Substitutions in an antibody Fv against an S1-like domain

The site on this S1-like domain-containing protein from Verrucomicrobiales poses a problem of mixed chemistry. A loop alternates aromatic rings with aspartates, nearby strands display aliphatic side chains and histidines, and a helix carries both lysine and leucine. A binder has to cover nonpolar surface while compensating any charged group that it takes out of water.

Target sequence: MFDDPPVRTIATIEKPVGPNLYHAALPNGKIVIAHLSKPLLEEQTTFEAGQQVHVELTPYDFDTARIMRLA

Starting Fv: VH: QVQLKQSGPGLVQPSQSLSITCTVSGFSLTDYNIHWVRQSPGKGLEWLGVIRDDGRAFYNTPFTSRLSINKDNSKSQVFFKMNSLQSNDTAIYYCARKDPLEGGDFLYWGQGTLVTVSA VL: DILLTQSPVILSVSPGERVSFSCRASQSVENVLHWYQQRTNGSPRLLIKYASVSLSGIPSRFSGSGSGTDFTLSINSVESEDIADYYCQQTNEGPYTFGAGTKLELK

Predicted complex (target, then binder):
């Protein structure tokens, strides 16, 4: 879960939905919850609506995303 | 309103198979994943696996050889089957769903199915 | 697998007291840590998601904090309806894992 590599794509930030949490749109239009990766969390990074970010998702759940960096 | 309803409790003989049906309402199985979790005296809460909206299933490593999860989208039913049960598989088995737009994990749970494996 | 260690095993308090539940992860789970309440004969009930975000309808006396490896659930004034078991769960990495729980009881 297993041994499969994460799925990597670019998502668009839609809005904040809590501390360090966002709704983000995947390229197919699906909205997922997106949280900060550890480096971004330690830096206290924030994003605004419309910004594009690199995300990782697991193939088994594909409905939550980790934000890696600004695209 | 979102509901997950599970088939009733079961008594299972050792080495037999367990089958549980989770019937969902208030949402489509083509839009949401369904997870399975059990709760036992020995190991507490354990995540067992998931069936995705696209029909692919993923299992926790200890269960890969004996667990299968399938579904029928048109009937709103998810089918959990586990083979070769032993006494330490006695547990309450749950189906559960996340709400990805609200975030968090396992917002919706079935009522649970008590499965007792006779010693 | 990420081990979640909850302490203490049992909390005994009087109504109106503040209580805190501890959950420690064997490695960082970032903020992807959730808290559940389970009353006798009930299914788990999600209280707090992503360490600190309360679900709609959860009493304001419940709050969560922490990130990385150390997480706390707090009840600022315990009520009798809060008698239950409390579990943490991480979903940062597969497989998802749960703590063993802390039982809250009233003196």
């Amino acid at each position: 879960m297993f041994d499969d590599p994460p799925v990597r794509t670019i998502a668009t930030i839609e809005k904040p939905v809590g501390p360090n949490l966002y709704h983000a749109a995947l390229p197919n239009g699906k909205i997922v919850i997106a949280h900060l990766s550890k480096p971004l969390l330690e830096e206290q990074t924030t994003f605004e609506a419309g910004q594009q970010v690199h995300v990782e998702l697991t193939p088994y759940d594909f409905d939550t995303a980790r934000i890696m960096r600004l695209a | 309103q979102v509901q997950l309803k599970q088939s009733g409790p079961g008594l299972v003989q050792p080495s037999q198979s367990l089958s549980i049906t989770c019937t969902v309402s208030g949402f489509s199985l083509t839009d949401y994943n369904i997870h399975w979790v059990r709760q036992s005296p020995g190991k507490g809460l354990e995540w067992l696996g998931v069936i995705r909206d696209d029909g692919r299933a993923f299992y926790n490593t200890p269960f890969t050889s004996r667990l299968s999860i399938n579904k029928d989208n048109s009937k709103s039913q998810v089918f959990f089957k586990m083979n070769s049960l032993q006494s330490n598989d006695t547990a309450i088995y749950y189906c559960a769903r996340k709400d990805p737009l609200e975030g968090g994990d396992f917002l919706y749970w079935g009522q649970g199915t008590l499965v007792t494996v006779s010693a | 697998d990420i081990l979640l260690t909850q302490s203490p095993v049992i909390l005994s308090v009087s109504p109106g007291e503040r209580v805190s539940f501890s959950c420690r992860a064997s490695q960082s789970v970032e903020n992807v840590l959730h808290w559940y309440q389970q009353r006798t004969n009930g299914s788990p009930r999600l209280l707090i998601k992503y360490a600190s975000v309360s679900l709609s309808g959860i009493p304001s006396r419940f709050s969560g904090s922490g990130s990385g490896t150390d997480f706390t659930l707090s009840i600022n004034s315990v009520e009798s309806e809060d008698i239950a078991d409390y579990y943490c769960q991480q979903t940062n990495e597969g497989p998802y894992t749960f703590g063993a729980g802390t039982k809250l009881e009233l003196k």

Structures and outcomes alike are computed rather than measured, with each effect coming from a comparison of predicted interfaces. Binder residues carry H: for the heavy chain or L: for the light chain, and target residues have no prefix. Numbering is sequential along each chain and follows no antibody scheme. Each step modifies the incumbent, the best design so far, and is compared with it.

1. H:A57S with H:K98I gives a poorer predicted binder. In CDR-H3, H:K98 forms salt bridges with D61 and D63, whereas isoleucine only rests against D63. H:P100 gains contact with I33, but the backbone of H:L101 loses its hydrogen bond to H23. Position H:57 in CDR-H2 makes no lasting contact in either form, so removing a positive charge beside the aspartates is the likelier cause. The starting design remains the incumbent.

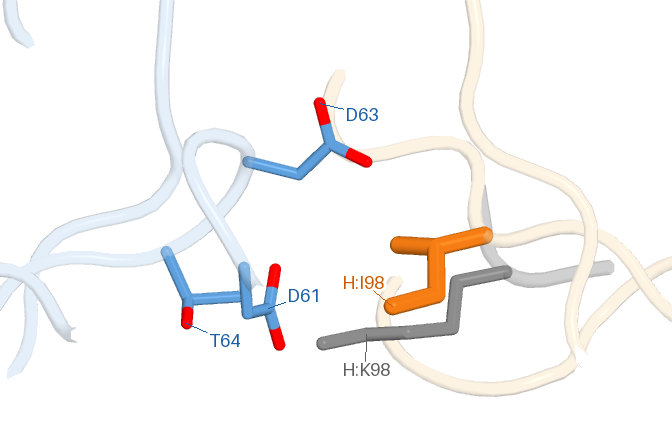
H:K98I beside D61, D63 and T64, with the old side chain gray, the new one orange and target residues blue. Only one of the repeated predictions is pictured each time, with dashes for its possible hydrogen bonds; the text counts only contacts that most of the models share.

2. Combining H:N33D and L:G94Q makes a far poorer predicted binder. In the incumbent, H:N33 in CDR-H1 hydrogen-bonds to the backbone of D61, and the backbone of L:G94 in CDR-L3 bonds to Y60. The variant cannot be placed reliably, so its contacts are unknown. Repulsion between the new aspartate and the acidic loop is plausible, as is a cost for replacing glycine.

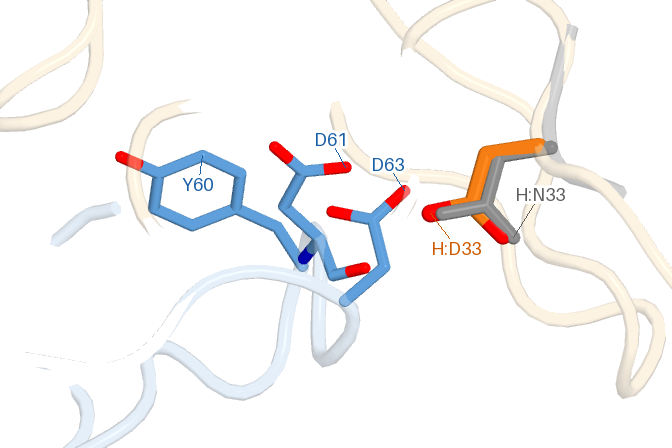
H:N33D near Y60, D61 and D63, with the variant laid onto the incumbent's pose.

3. With H:N33I and L:G94R, the Fv is a poorer predicted binder. Isoleucine gives up the bond to the D61 backbone and only grazes Y60, D61 and D63. L:R94 lies against F2 and Y60 without the glycine's backbone bond, and H:R56 gains a salt bridge to D4. The added contacts apparently fail to repay the lost hydrogen bonds.

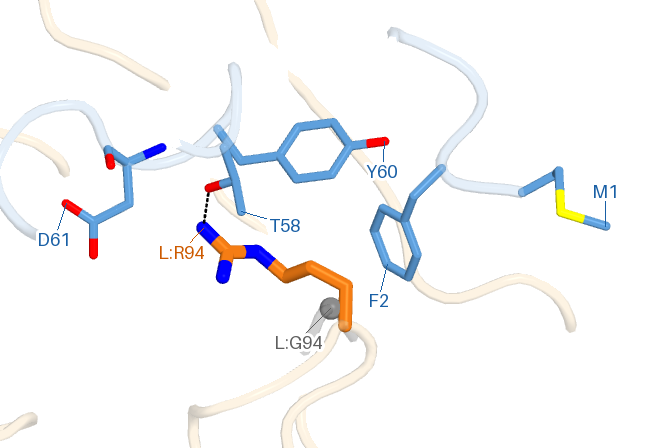
L:G94R with M1, F2, T58, Y60 and D61.

4. L:E30L and L:Y96W produce a better predicted binder, which becomes the incumbent. In CDR-L1, L:E30 has hydrogen bonds to H35 and the K38 backbone and a salt bridge to R66. Leucine trades these for nonpolar contact with K38 and L41 on the helix. In CDR-L3, tryptophan drops the tyrosine's hydrogen bond to D61 but covers both Y60 and D61. Elsewhere, H:K98 gains a hydrogen bond to T64 and H:R52 leaves Y60. Burying nonpolar surface may be worth more here than polar bonds that compete with water, though this step cannot divide the credit.

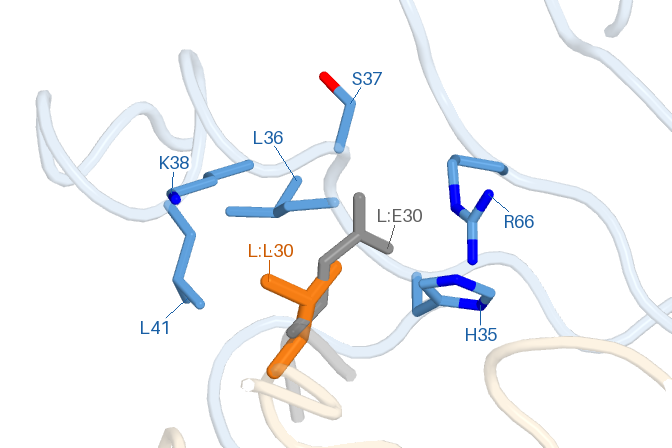
L:E30L among H35, S37, K38, L41 and R66.

5. The pair H:K98D and L:T91S yields a much poorer predicted binder. No dependable pose emerges. In the incumbent, L:T91 in CDR-L3 has no steady contact, while H:K98 engages D61 and T64. Reversing that charge would set a carboxylate against the acidic loop, which probably explains the loss.

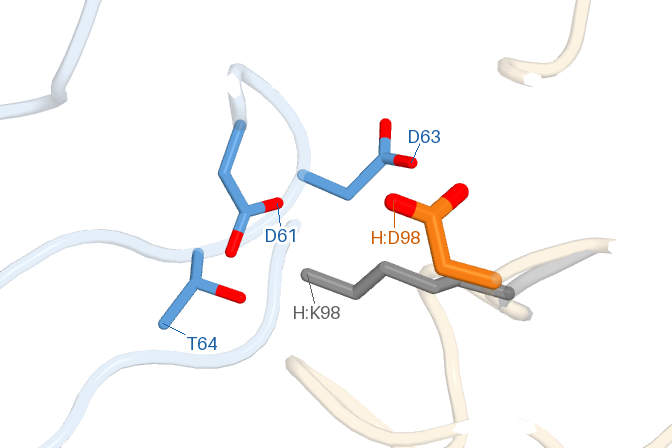
H:K98D with D61, D63 and T64.

6. H:F58W plus H:Y59F, both in CDR-H2, leaves a comparable predicted binder, and neither is kept. Tryptophan covers M1, P59 and Y60 as phenylalanine does, and adds a hydrogen bond to D4. Position H:59 only brushes the target's N-terminus either way, and H:R52 regains Y60. Phenylalanine seems to supply the useful packing already.

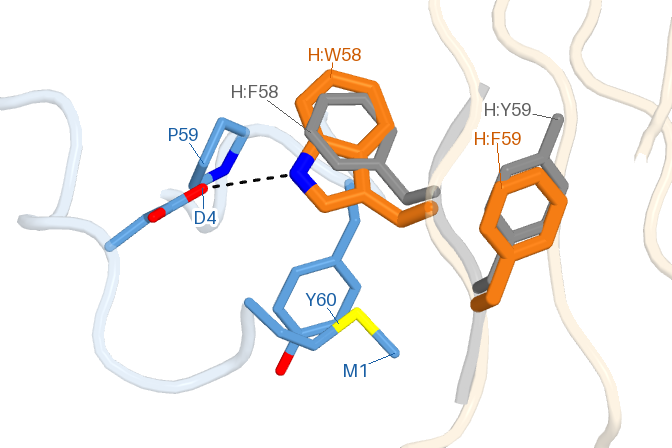
H:F58W and H:Y59F near M1, D4, P59 and Y60.

7. After H:K98R and L:Y50L, the design is a far poorer predicted binder. Its placement is too uncertain to read contacts from. Arginine keeps the charge, but its broad guanidinium may not fit where lysine meets D61 and T64. In CDR-L2, leucine removes a ring that lies across L21, I33 and H35. Either substitution could be responsible.

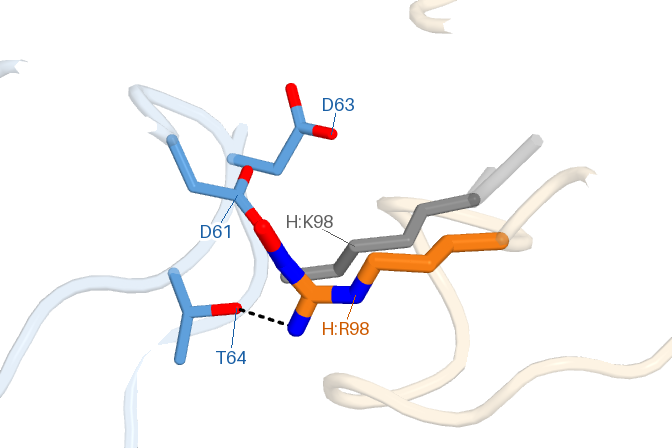
H:K98R alongside D61, D63 and T64.

8. H:F58Y with the reversion L:W96Y is a poorer predicted binder. H:Y58 retains contact with M1, P59 and Y60, while L:Y96 still touches Y60 and D61 and recovers its hydrogen bond to D61. These contacts do not explain the decline. Together with step 4, the result suggests a preference for the larger indole at L:96, although the new hydroxyl at H:58 may also cost something.

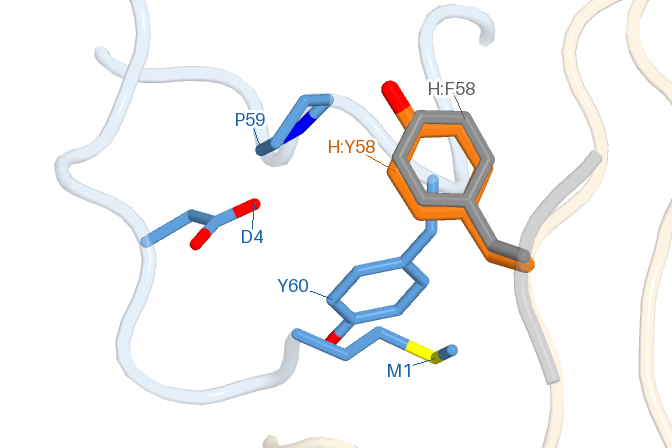
H:F58Y with M1, D4, P59 and Y60.

9. Introducing H:L101V and L:N31R gives a better predicted binder, and both pass into the incumbent. In CDR-H3, leucine leans on H23 and I31, while valine keeps I31 and makes a backbone hydrogen bond to H23. In CDR-L1, asparagine only skims P19, N20 and H35, whereas the longer arginine settles against N20 and L41. The gain could come from a better seated CDR-H3 backbone, the added reach, or both.

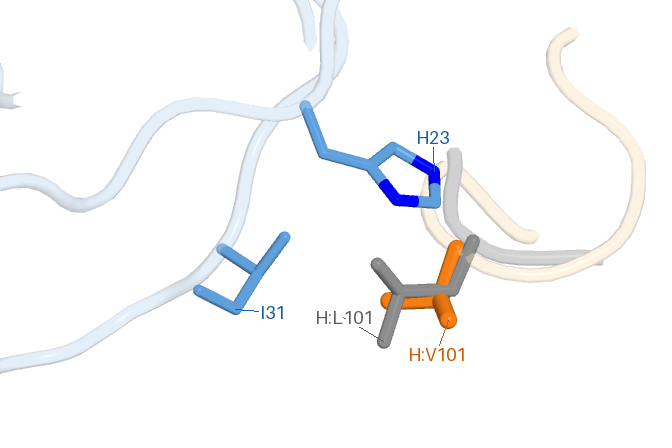
H:L101V next to H23 and I31.

10. H:D31S and H:K98I make a poorer predicted binder. Position H:31 in CDR-H1 has no persistent target contact before or after. Isoleucine at H:98 again touches D63, forfeiting the D61 salt bridge and the T64 hydrogen bond, while H:W47 picks up Y60. A decline like that of step 1, with a different partner substitution, strengthens the case for lysine.

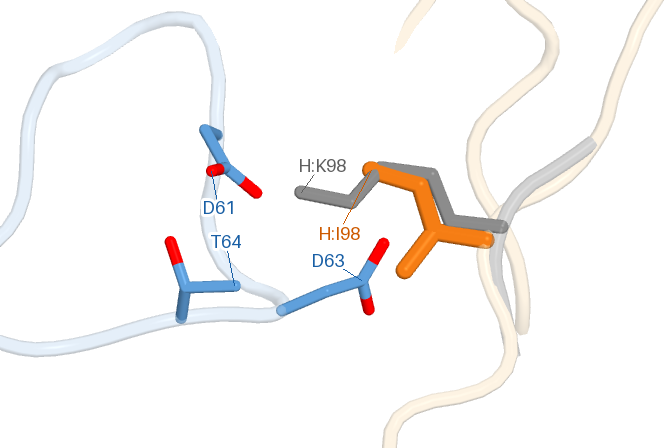
H:K98I shown with D61, D63 and T64.

11. The variant carrying H:V50P and H:V101P is about as good a predicted binder as the incumbent, which stays. H:P101 preserves the backbone bond to H23 and the contact with I31, and also packs against H23. In CDR-H2, H:P50 loosens the valine's contact with Y60, while H:W47 gains contact with that ring. Both prolines may be tolerated, or their effects may cancel.

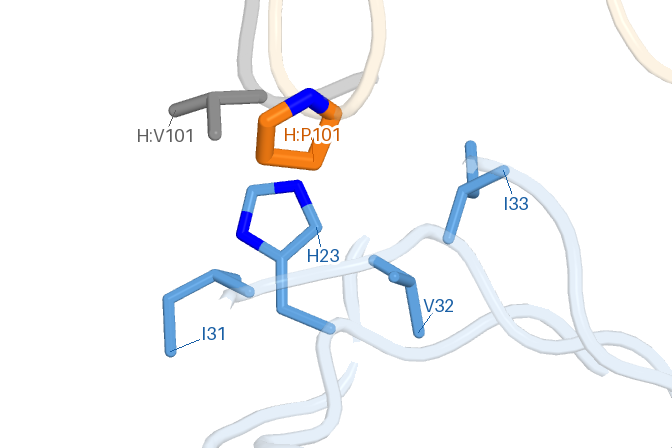
H:V101P with H23, I31, V32 and I33.

12. L:V32N together with L:G94W results in a much poorer predicted binder. Asparagine in CDR-L1 keeps the valine's contact with H35 and adds a hydrogen bond to it. Tryptophan presses on F2 and Y60, which glycine hardly reaches. However, H:W47 loses M1 and H:V101 loses I31. Bulk at L:94 may shift the Fv on the target, and burying an amide at L:32 may carry its own cost.

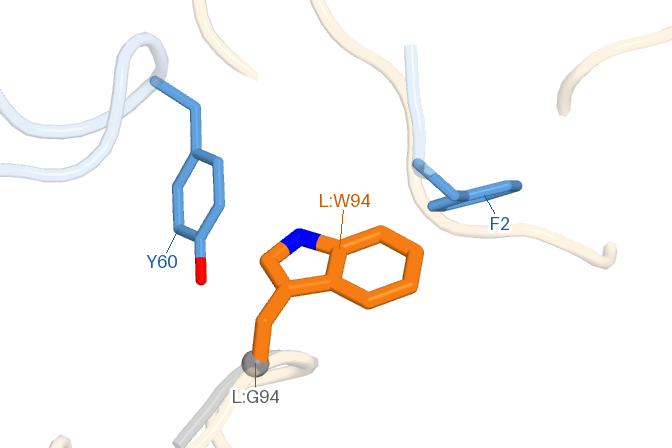
L:G94W beside F2 and Y60.

13. With H:H35R and L:G94D, the design is a far poorer predicted binder. In CDR-H1, arginine replaces a glancing contact with Y60 by a salt bridge to D61. Aspartate at L:94 fills out the glycine's faint contact with F2 and Y60 and hydrogen-bonds to Y60. H:R52 gains Y60, H:R56 pairs with D4 and H:F58 gains F2, but H:W47 and H:F58 lose M1, and L:P95 loses F2. Desolvating the new charges and disturbing the packing at the target's N-terminus may outweigh the added bonds.

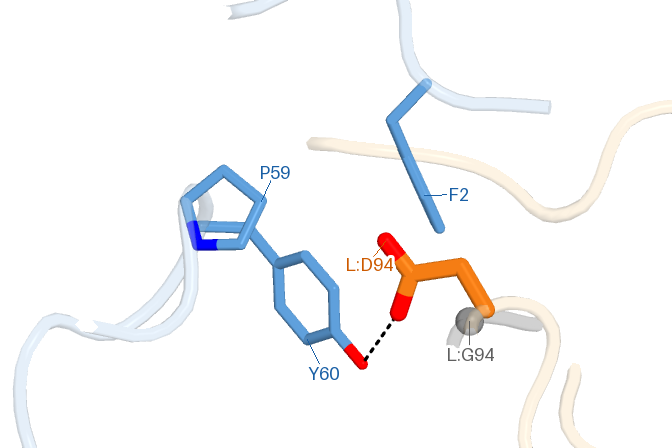
L:G94D near F2, P59 and Y60.

14. Pairing H:K98I with L:W96Y gives a far poorer predicted binder. Isoleucine touches D63 and T64 but cannot reproduce the lysine's bonds to D61 and T64. Tyrosine keeps the tryptophan's partners and hydrogen-bonds to D61, while H:W47 loses M1. The drop is larger than in step 10, consistent with separate costs for the two substitutions and with a hydroxyl being a weak substitute for a positive charge beside D61.

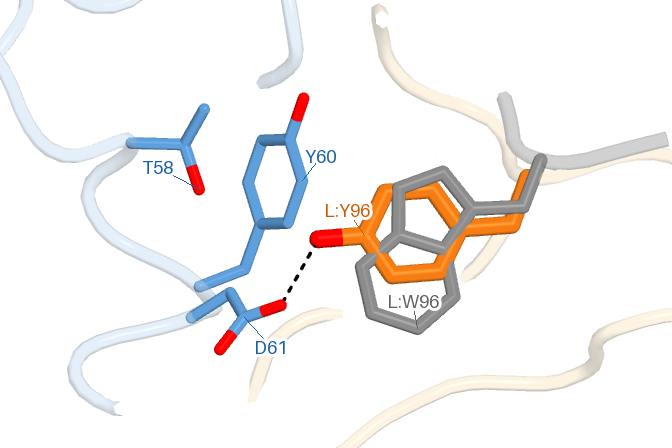
L:W96Y with T58, Y60 and D61.

15. L:R31Q and L:K49S make a better predicted binder and a new incumbent. Glutamine keeps contact with N20, gives up L41 and hydrogen-bonds to the backbone of P19. In the framework, L:K49 lies against I33, whereas serine makes no steady contact. H:K98 also loses its bond to T64, so that bond appears dispensable. The new backbone bond may help, as may withdrawing a charge from beside a hydrophobic strand residue, but the effects are not separated.

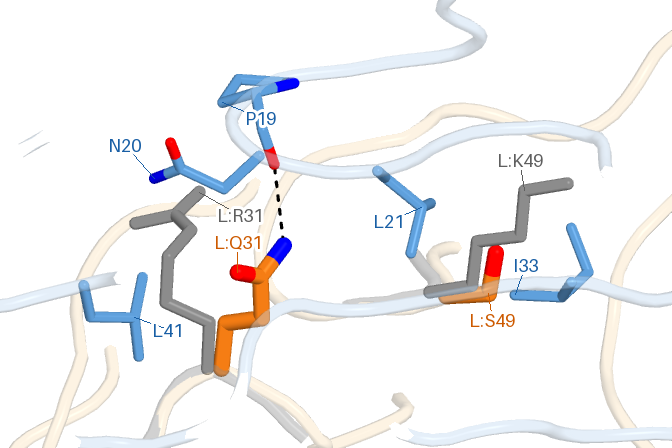
L:R31Q and L:K49S with P19, N20, L21, I33 and L41.

16. L:L30Y plus L:V53I is a poorer predicted binder. Tyrosine spreads over H35, S37, K38 and R66 but abandons L41. In CDR-L2, isoleucine firms up the valine's marginal contact with V17 and L21. H:R52, H:K98 and L:Q31 gain packing, yet L:N92 loses its backbone bond to R66, L:Y50 leaves H35 and H:W47 leaves M1. The ring at L:30 may be crowding its neighbours away from their partners.

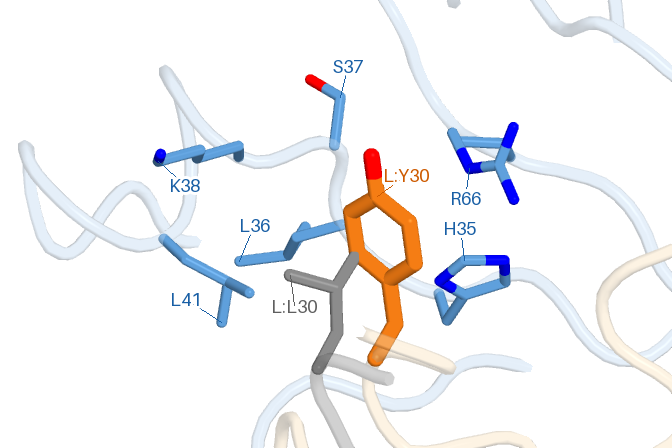
L:L30Y among H35, S37, K38, L41 and R66.

17. H:R52W with H:V101Y yields a much poorer predicted binder. In CDR-H2, arginine hydrogen-bonds to the P59 backbone and rests on F62, while tryptophan covers P59, Y60 and F62 without that bond. H:Y101 keeps I31 but loses the backbone bond to H23, and H:P100 comes away from V32. Both large rings seem to displace well placed polar contacts, though their shares of the loss are unknown.

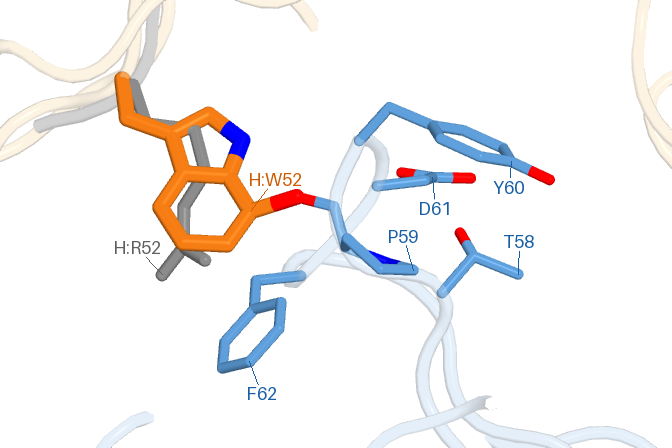
H:R52W with T58, P59, Y60, D61 and F62.

The best design overall is the incumbent from step 15, a far better predicted binder than the start, with a confidently modelled interface. Relative to the start it carries H:L101V, L:E30L, L:N31Q, L:K49S and L:Y96W.

Final Fv: VH: QVQLKQSGPGLVQPSQSLSITCTVSGFSLTDYNIHWVRQSPGKGLEWLGVIRDDGRAFYNTPFTSRLSINKDNSKSQVFFKMNSLQSNDTAIYYCARKDPVEGGDFLYWGQGTLVTVSA VL: DILLTQSPVILSVSPGERVSFSCRASQSVLQVLHWYQQRTNGSPRLLISYASVSLSGIPSRFSGSGSGTDFTLSINSVESEDIADYYCQQTNEGPWTFGAGTKLELK

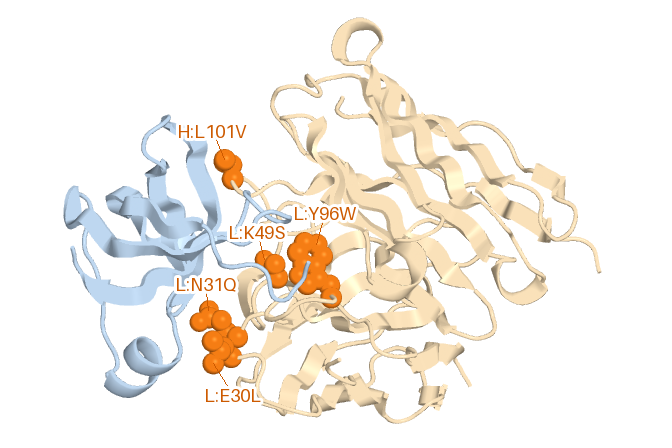
The final complex, with the target pale blue, the binder pale orange and side chains that differ from the start as orange spheres.

At the target's aromatic and acidic loop, the predictions favor lysine at H:98 to pair with D61 and tryptophan at L:96 over Y60 and D61. Arginine at H:52 bonds to the P59 backbone, and H:V50 and an aromatic ring at H:58 flank Y60. H:W47, H:N60 and L:P95 cover the target's N-terminus.

Along the strands, they favor a compact residue such as valine at H:101, which touches I31 while its backbone bonds to H23. L:Y50 spans L21, I33 and H35, with a small neutral residue beside it at L:49, while L:V32 meets H35 and L:N92 bonds to R66. Leucine at L:30 suits the helix at K38 and L41, and glutamine at L:31 reaches the P19 backbone.

The predictions disfavor designs that replace H:K98 or H:N33, put a large or charged side chain in place of L:G94, or bring bulky rings to H:52, H:101 or L:30. Because the substitutions come in pairs, each of these positional preferences is an inference. An added contact is no assurance of better predicted binding, especially when it displaces a backbone hydrogen bond or existing packing.